The binder covers a largely helical patch on a toprim domain-containing protein from Mycobacteroides abscessus, where aromatic and aliphatic side chains lie among polar and charged groups. All structures and binding outcomes here are computed predictions, not measurements.

Target sequence: MTVAGDRPRLYNTLSLWKPVETVAITEGELDAIAAESCGTRAVGVPGATSWQRYFREPFLGYQTVYILADGDEAGIQFANTVASDLPNARIVPMPKGSDVNDFVLREGREALKDRLK

Starting design, a 68-residue minibinder: SEDDFIDEVMNNPEAFKEFIKKAEKVDRRKGSPELSFYLELAKEAAEKPKNPEGLRRVLKQLLRLIQQ

Co-folded model of the target and the binder:
């Protein structure tokens, strides 16, 4: 029996060590995979209630951390929680009713990169 | 100083190995989620570090956690 889901953790943390100036944060692993498919370095974070302040340190050295927020009220609350610990964060909300994976599937890979400007 | 120690750990592979071994011993004894998080990040980052600032931040937190 695995206990990996019983404690807060980050997903796709290898992205933190790539030689890039920016990184994205998504809610959950699937959206991080979607962002990565678009060429955007991304780390998946458990939801707002599982975010830990001590997760912030590996992000503090980036020029910008983009928080890719699901396009609903819960997604904005998640983004605000994470951004409260990251002075270098920029919240990038998805269109209403969409998560990152939905956005990428609908709009294609280049559309996500265009929003991270 | 703390900065001098971290510089040694970052620039000397044997010092890094010894630091990780000490941190692993403390982790087995105390086993906190924060300690485990930083230990795993440090081990992951060291394989081919392309982000030395990120590694430095992680190593500083790890050091502080094992000294408390």
């Amino acid at each position: 029996m695995t206990v990996a889901g019983d404690r807060p953790r980050l997903y796709n943390t290898l992205s933190l060590w790539k030689p890039v100036e920016t990184v994205a944060i998504t809610e959950g692993e699937l959206d991080a995979i979607a962002a990565e498919s678009c060429g955007t370095r991304a780390v998946g974070v458990p939801g707002a209630t599982s975010w830990q302040r001590y997760f912030r340190e590996p992000f503090l050295g980036y020029q910008t951390v983009y928080i890719l927020a699901d396009g609903d009220e819960a997604g904005i609350q998640f983004a605000n929680t994470v951004a409260s610990d990251l002075p270098n964060a920029r919240i990038v909300p998805m269109p209403k009713g969409s998560d990152v994976n939905d956005f990428v599937l609908r709009e294609g890979r280049e559309a996500l990169k265009d929003r991270l400007k | 100083s703390e900065d001098d120690f971290i510089d040694e750990v970052m620039n000397n592979p044997e010092a890094f190995k010894e630091f990780i071994k000490k941190a692993e011993k403390v982790d087995r004894r105390k086993g906190s989620p924060e300690l485990s998080f930083y230990l795993e990040l440090a081990k992951e980052a060291a394989e081919k570090p392309k982000n030395p600032e990120g590694l430095r931040r992680v190593l500083k937190q790890l050091l502080r956690l094992i000294q408390q």

The binder's third helix lies across target Leu10, Thr13, Trp17, Tyr54 and Pro58. The following loop also meets target Trp17, and the fourth helix reaches target Glu57. Each trial mutates the working design, the best so far, and is compared with it. Residues belong to the binder unless marked as the target's.

Trial 1. Characterise the binding outcome of Pro33Ile, Glu34Tyr, Arg57Leu and Gln61Lys.

Result: Impaired binding is predicted. In the fourth helix, Arg57 forms a salt bridge with target Glu57, and Gln61 rests against the same residue. Leucine cannot keep that charge pairing, which may explain the drop, but the variant has no reliably modelled position in which to check.

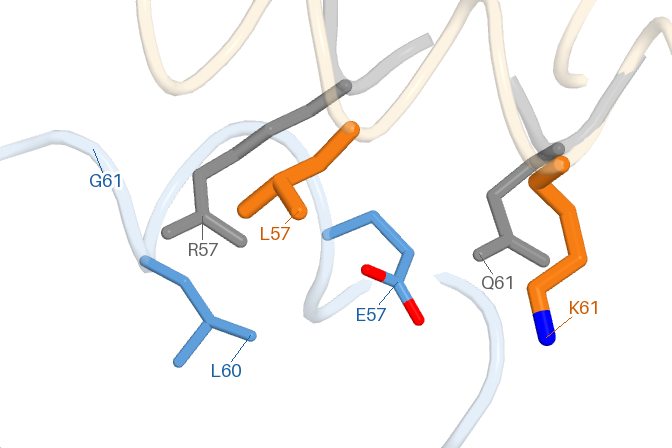
Arg57Leu and Gln61Lys near target Glu57 and Leu60, with old side chains in gray, new ones in orange and target residues in blue. These views use one predicted model apiece and draw its polar contacts as dashes; the text goes by what most predictions agree on, which may be fewer bonds.

Trial 2. Could you tell me whether Leu41Ala, Glu44Asp and Asn51Ser improve affinity for the target?

Result: No, predicted affinity drops sharply. Leu41 lies against target Thr13, Trp17 and Pro58. Glu44 hydrogen-bonds to target Thr13 and Trp17, and Asn51 to the backbone of target Leu16. Every replacement is shorter and may fall short of these partners, although the new arrangement is uncertain.

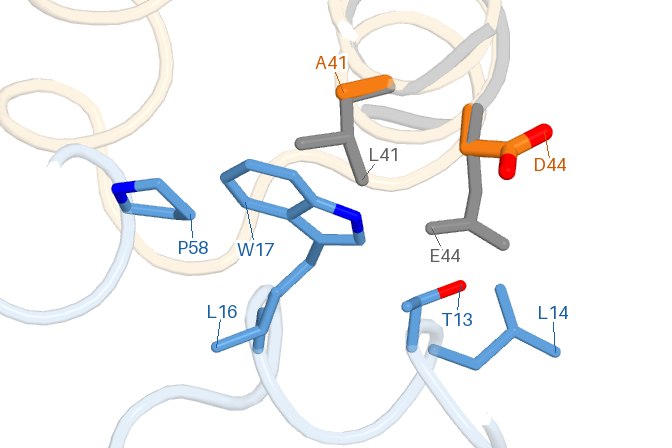
Glu44Asp and Leu41Ala, overlaid on the working design's pose, near target Thr13, Trp17 and Pro58.

Trial 3. Is it true that Tyr38Phe, Leu41Arg, Glu44Leu and Ala45Met would leave binding unaffected?

Result: No, binding is expected to drop. These third-helix mutations put a charge at a hydrophobic contact, remove hydrogen-bonding groups and add bulk beside target Trp17. The variant cannot be placed with confidence, and no single mutation can be blamed.

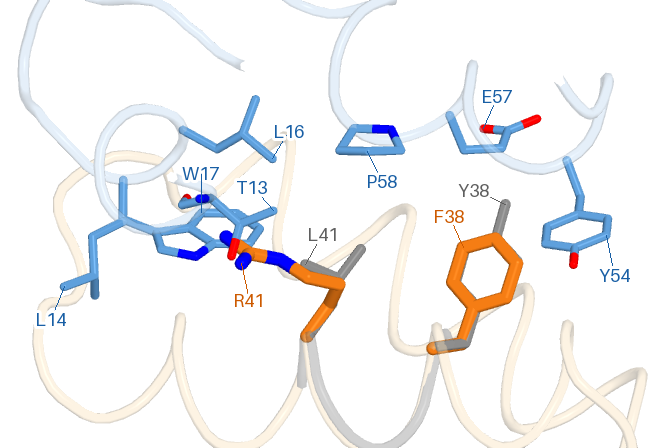
Tyr38Phe and Leu41Arg, overlaid on the working design's pose, near target Trp17, Tyr54 and Pro58.

Trial 4. Characterise the effect on binding of Tyr38Lys, Lys50Arg and Gly54Trp.

Result: Predicted binding is greatly impaired. Tyr38 lies against target Tyr54 and Glu57, while Lys50 and Gly54 only graze target Trp17. Lysine may be a poor substitute for a flat ring, and tryptophan may not fit where glycine sits. No dependable structure is available to test either idea.

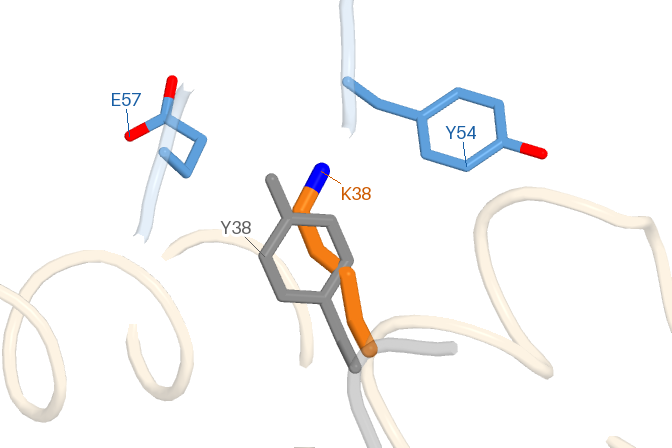
Tyr38Lys beside target Tyr54 and Glu57.

Trial 5. Do Pro33Val, Ser36Gln, Glu44Ile and Ala45Phe improve affinity?

Result: No, computed affinity drops. Isoleucine cannot make the side-chain hydrogen bonds of Glu44, and phenylalanine may crowd target Trp17 where Ala45 touches it. This is inferred from the old contacts, since the new ones are unresolved.

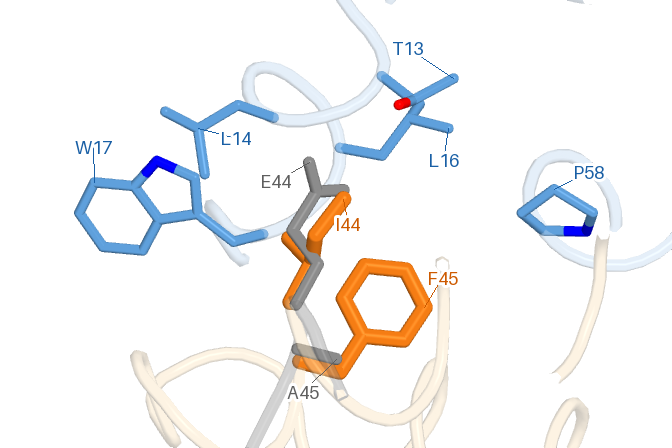
Glu44Ile and Ala45Phe near target Thr13, Leu14 and Trp17.

Trial 6. Is it true that Gln67Leu would leave binding unaffected?

Result: No, modelled binding drops. Neither side chain makes steady contact with the target from the end of the fourth helix, and Val58 even gains contact with target Pro58. The contacts do not explain the loss.

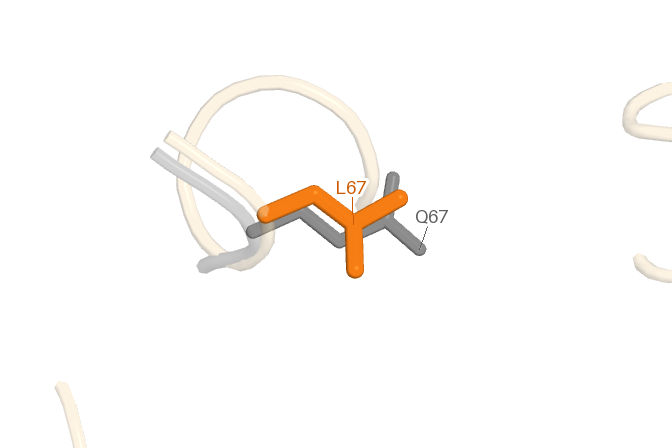
Gln67Leu, with no target residue near enough to draw.

Trial 7. Characterise the binding outcome of Phe37Ile, Leu41Phe, Ala45Lys and Gln61Lys.

Result: Impaired binding is expected. Phe37 nestles among target Leu10, Tyr54 and Phe55, with Leu41 a helical turn along. Both positions stay hydrophobic, so shape may matter, but the lysines could equally be responsible. How the variant sits is unclear.

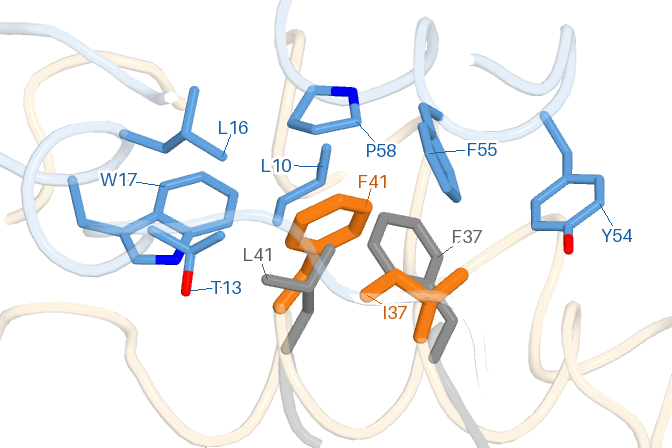
Leu41Phe and Phe37Ile among target Leu10, Trp17, Tyr54 and Phe55.

Trial 8. Could you tell me whether Pro52Arg improves affinity?

Result: Yes, predicted affinity improves greatly, and this becomes the working design. Position 52, at the start of the fourth helix, has no steady target contact before or after. However, Glu44 gains a hydrogen bond to the backbone of target Leu14, Asn51 gains one to the backbone of target Pro58, and Pro49 settles against target Trp17. Replacing a rigid proline may let the adjoining loop seat better.

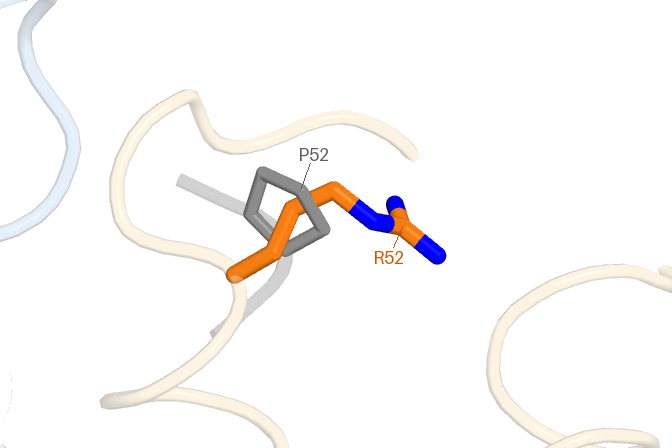
Pro52Arg, with no target residue near enough to draw.

Trial 9. Would Glu34Trp, Leu55Pro and Val58Ile leave binding unaffected?

Result: No, predicted binding falls steeply. Trp34 keeps contact with target Tyr54, and Pro55 and Ile58 press on target Trp17. But the binder shifts, and Leu41 parts from target Trp17 and Pro58. A proline within the fourth helix may distort it, costing more than the new contacts supply.

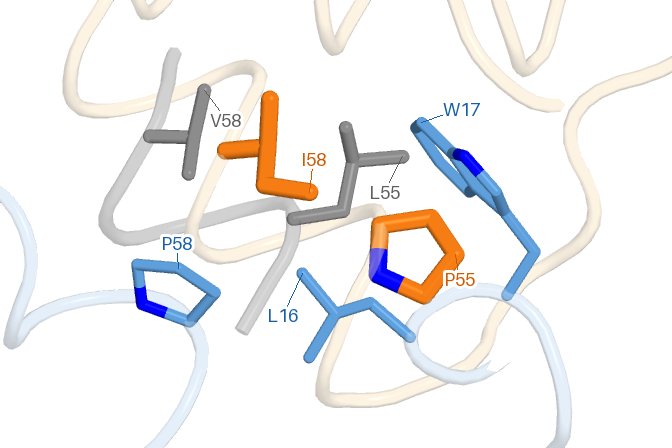
Val58Ile and Leu55Pro near target Leu16, Trp17 and Pro58.

Trial 10. Characterise the binding outcome of Ala45Tyr.

Result: Computed binding is severely impaired. Tyrosine still touches target Trp17, but Pro49 no longer does, and Glu44 loses its bond to the backbone of target Leu14. The large ring probably wedges its neighbours away.

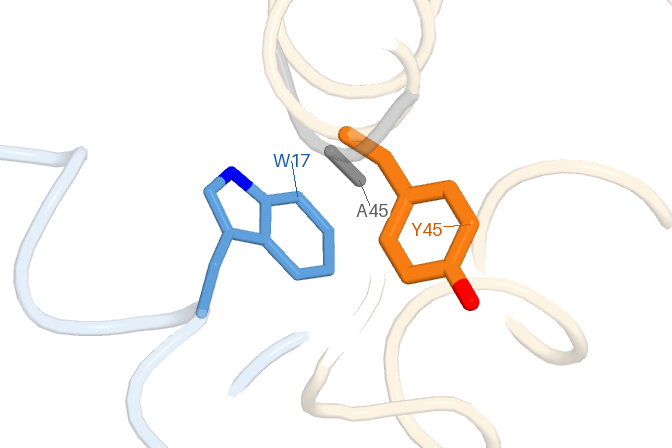
Ala45Tyr beside target Trp17.

Trial 11. Does Ala45Gly improve affinity?

Result: No, predicted affinity drops sharply. Glycine scarcely reaches target Trp17, and the contacts gained with Pro52Arg disappear. Glycine also tends to loosen helices. Together with the tyrosine result, this suggests that a methyl group fills the space without crowding it.

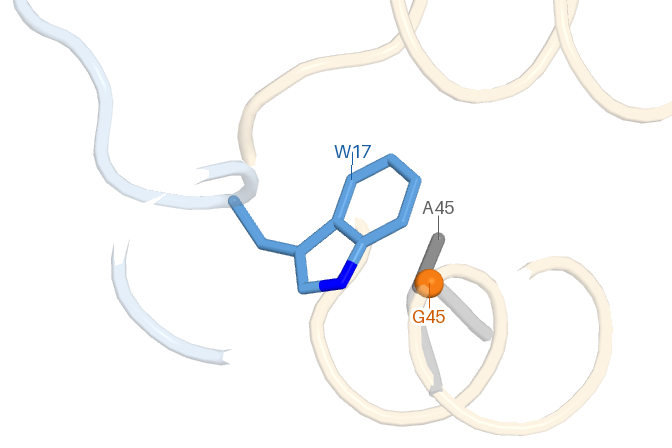
Ala45Gly beside target Trp17.

Trial 12. Is it true that Pro33Ser, Glu44Gln, Ala46Ser and Gly54Ala would leave binding unaffected?

Result: No, binding is expected to drop. Gln44 keeps the hydrogen bonds to target Thr13 and Trp17 but loses that to the backbone of target Leu14. Position 33 leaves target Arg7, and Leu41 and Asn51 lose their hold on target Pro58. These losses apparently outweigh the gains, which include Ala54 against target Trp17.

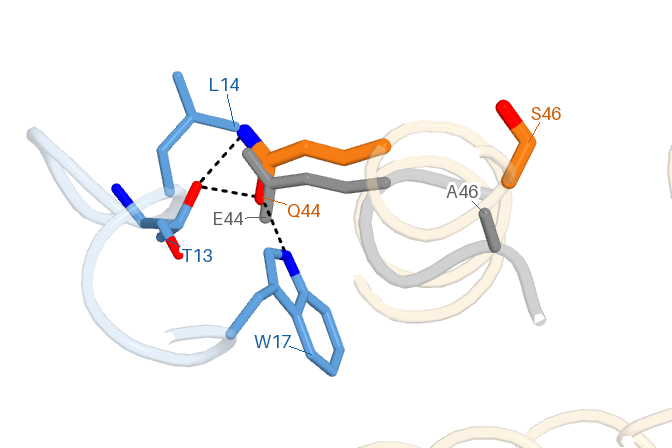
Glu44Gln and Ala46Ser, shown with target Thr13, Leu14 and Trp17.

Trial 13. Characterise the binding outcome of Pro33Asp, Glu44Met and Lys50Leu.

Result: Predicted binding is essentially unchanged, and the working design stays. Asp33 forms a salt bridge with target Arg7. Met44 still lies against target Thr13 and Leu14 but gives up the glutamate's hydrogen bonds, while Leu50 keeps target Pro19 and loses target Lys18. Gains and losses may cancel.

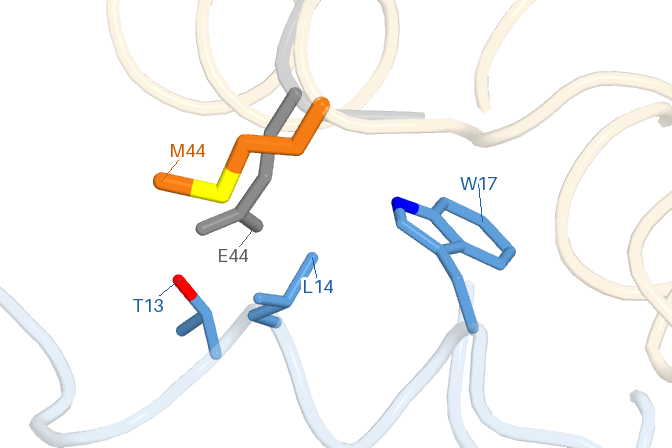
Glu44Met near target Thr13, Leu14 and Trp17.

Trial 14. Could you tell me whether Pro33Trp, Lys48Arg, Pro49Ala and Lys50Glu improve affinity?

Result: Yes, modelled affinity improves, and all four mutations are carried forward. Where Pro33 meets target Arg7, the broad ring of Trp33 spans target Asp6, Arg7 and Pro8. Target Arg7 also gains contact with Ser36 and a salt bridge with Glu40. In the binder's loop, Glu50 makes a backbone-to-backbone hydrogen bond with target Trp17, which suggests a change in loop shape. Some bonds gained with Pro52Arg are lost, and the benefit cannot be assigned to any one mutation.

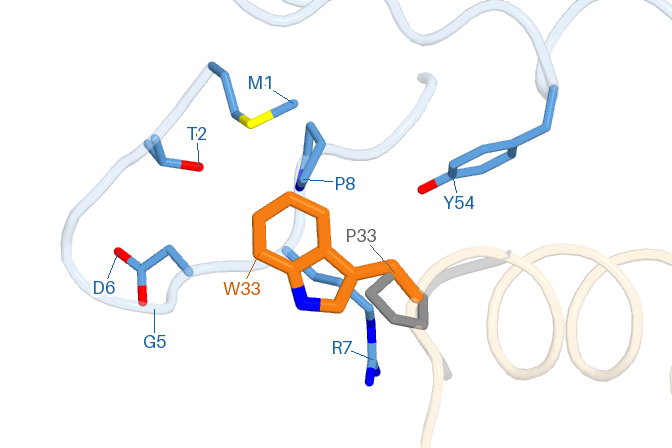
Pro33Trp near target Asp6, Arg7 and Pro8.

Trial 15. Would Ser36Gln, Tyr38Thr, Ala49Ile and Arg57His leave binding unaffected?

Result: No, a large drop is predicted. Threonine offers far less surface than Tyr38 to target Tyr54, Glu57 and Pro58. Histidine, shorter than arginine and mostly neutral, is unlikely to keep the salt bridge with target Glu57. Both explanations are tentative, as the variant finds no convincing placement.

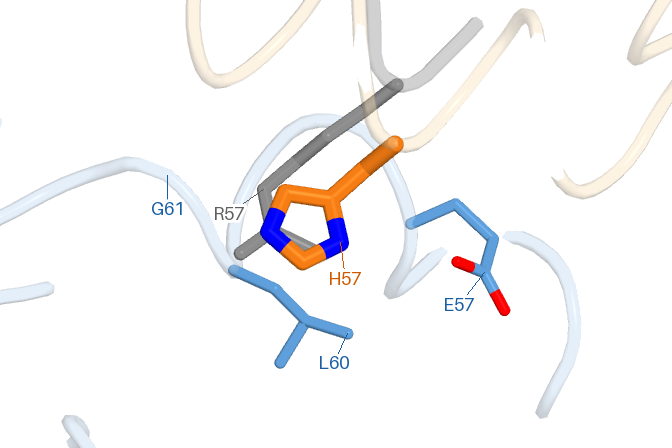
Arg57His near target Glu57, Leu60 and Gly61.

Trial 16. Characterise the binding outcome of Leu41Gln, Glu50Trp, Asn51Glu and Leu55Ile.

Result: Greatly impaired binding is predicted. Gln41 hydrogen-bonds to target Trp17 but gives up leucine's packing against it and target Pro58. Positions 50 and 51 lose all steady contact, including their bonds to the target backbone, and Glu44 leaves target Trp17. The new polar bond seems a poor exchange for this network.

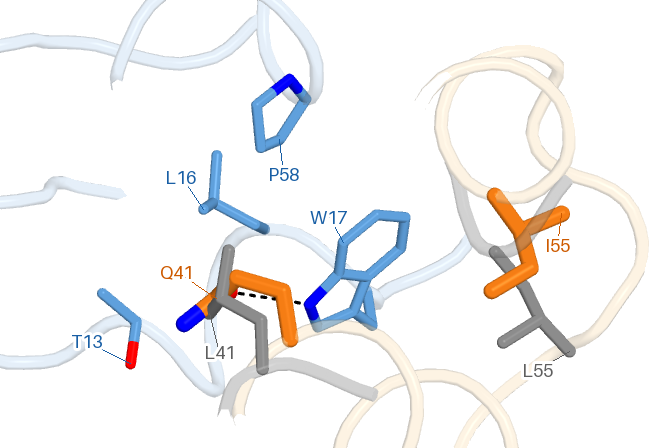
Leu41Gln and Leu55Ile near target Thr13, Trp17 and Pro58.

Trial 17. Do Tyr38Phe, Ala46Glu and Gly54Ala improve affinity?

Result: Yes, predicted affinity improves, and all three mutations join the working design. Phe38 loses the hydrogen bond to the backbone of target Tyr54 yet still lies against target Tyr54 and Glu57, so the hydroxyl appears dispensable. Ala54 rests on target Trp17, which glycine only brushes, and may steady the fourth helix. Glu46 has no lasting target contact. Tyr38Phe and Gly54Ala each also appear in a losing trial, showing why a group's outcome is no verdict on each member.

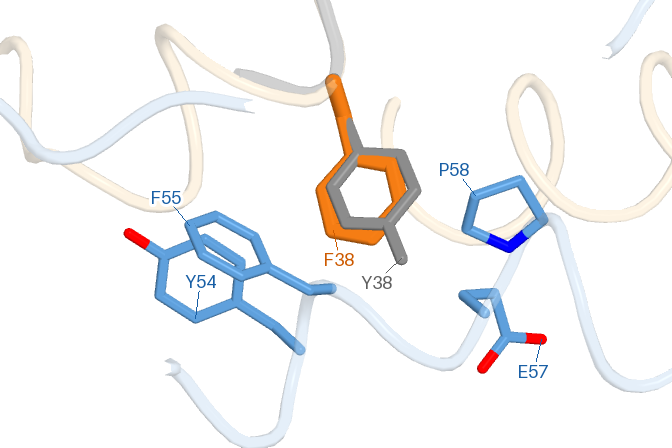
Tyr38Phe near target Tyr54, Glu57 and Pro58.

The best design overall carries Pro33Trp, Tyr38Phe, Ala46Glu, Lys48Arg, Pro49Ala, Lys50Glu, Pro52Arg and Gly54Ala, and is predicted to bind far better than the starting design.

Final sequence: SEDDFIDEVMNNPEAFKEFIKKAEKVDRRKGSWELSFFLELAKEAEERAENREALRRVLKQLLRLIQQ

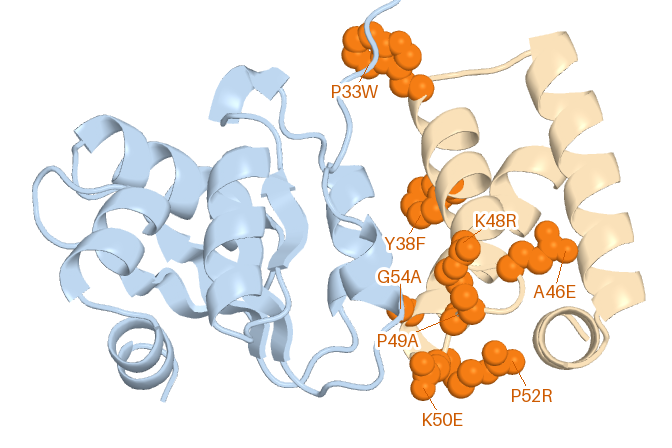
The whole final complex, with the target in pale blue, the binder in pale orange and side chains that differ from the start as orange spheres.

The predictions favor a binder that closely surrounds target Trp17, with leucine at 41, glutamate at 44 and small alanines at 45, 49 and 54. The evidence is most direct at 45, where both tyrosine and glycine fare far worse. They also favor a loop that hydrogen-bonds to the target backbone through position 50 and Asn51, followed by arginine in place of proline at 52.

Elsewhere, judging from grouped mutations, the favored design has aromatic rings at 37 and 38 against target Tyr54, tryptophan at 33 and Glu40 at target Arg7, and Arg57 paired with target Glu57. The predictions argue against small or polar replacements for Leu41, bulk at 45 or 54, proline at 55, and giving up Asn51, Arg57 or the ring at 38.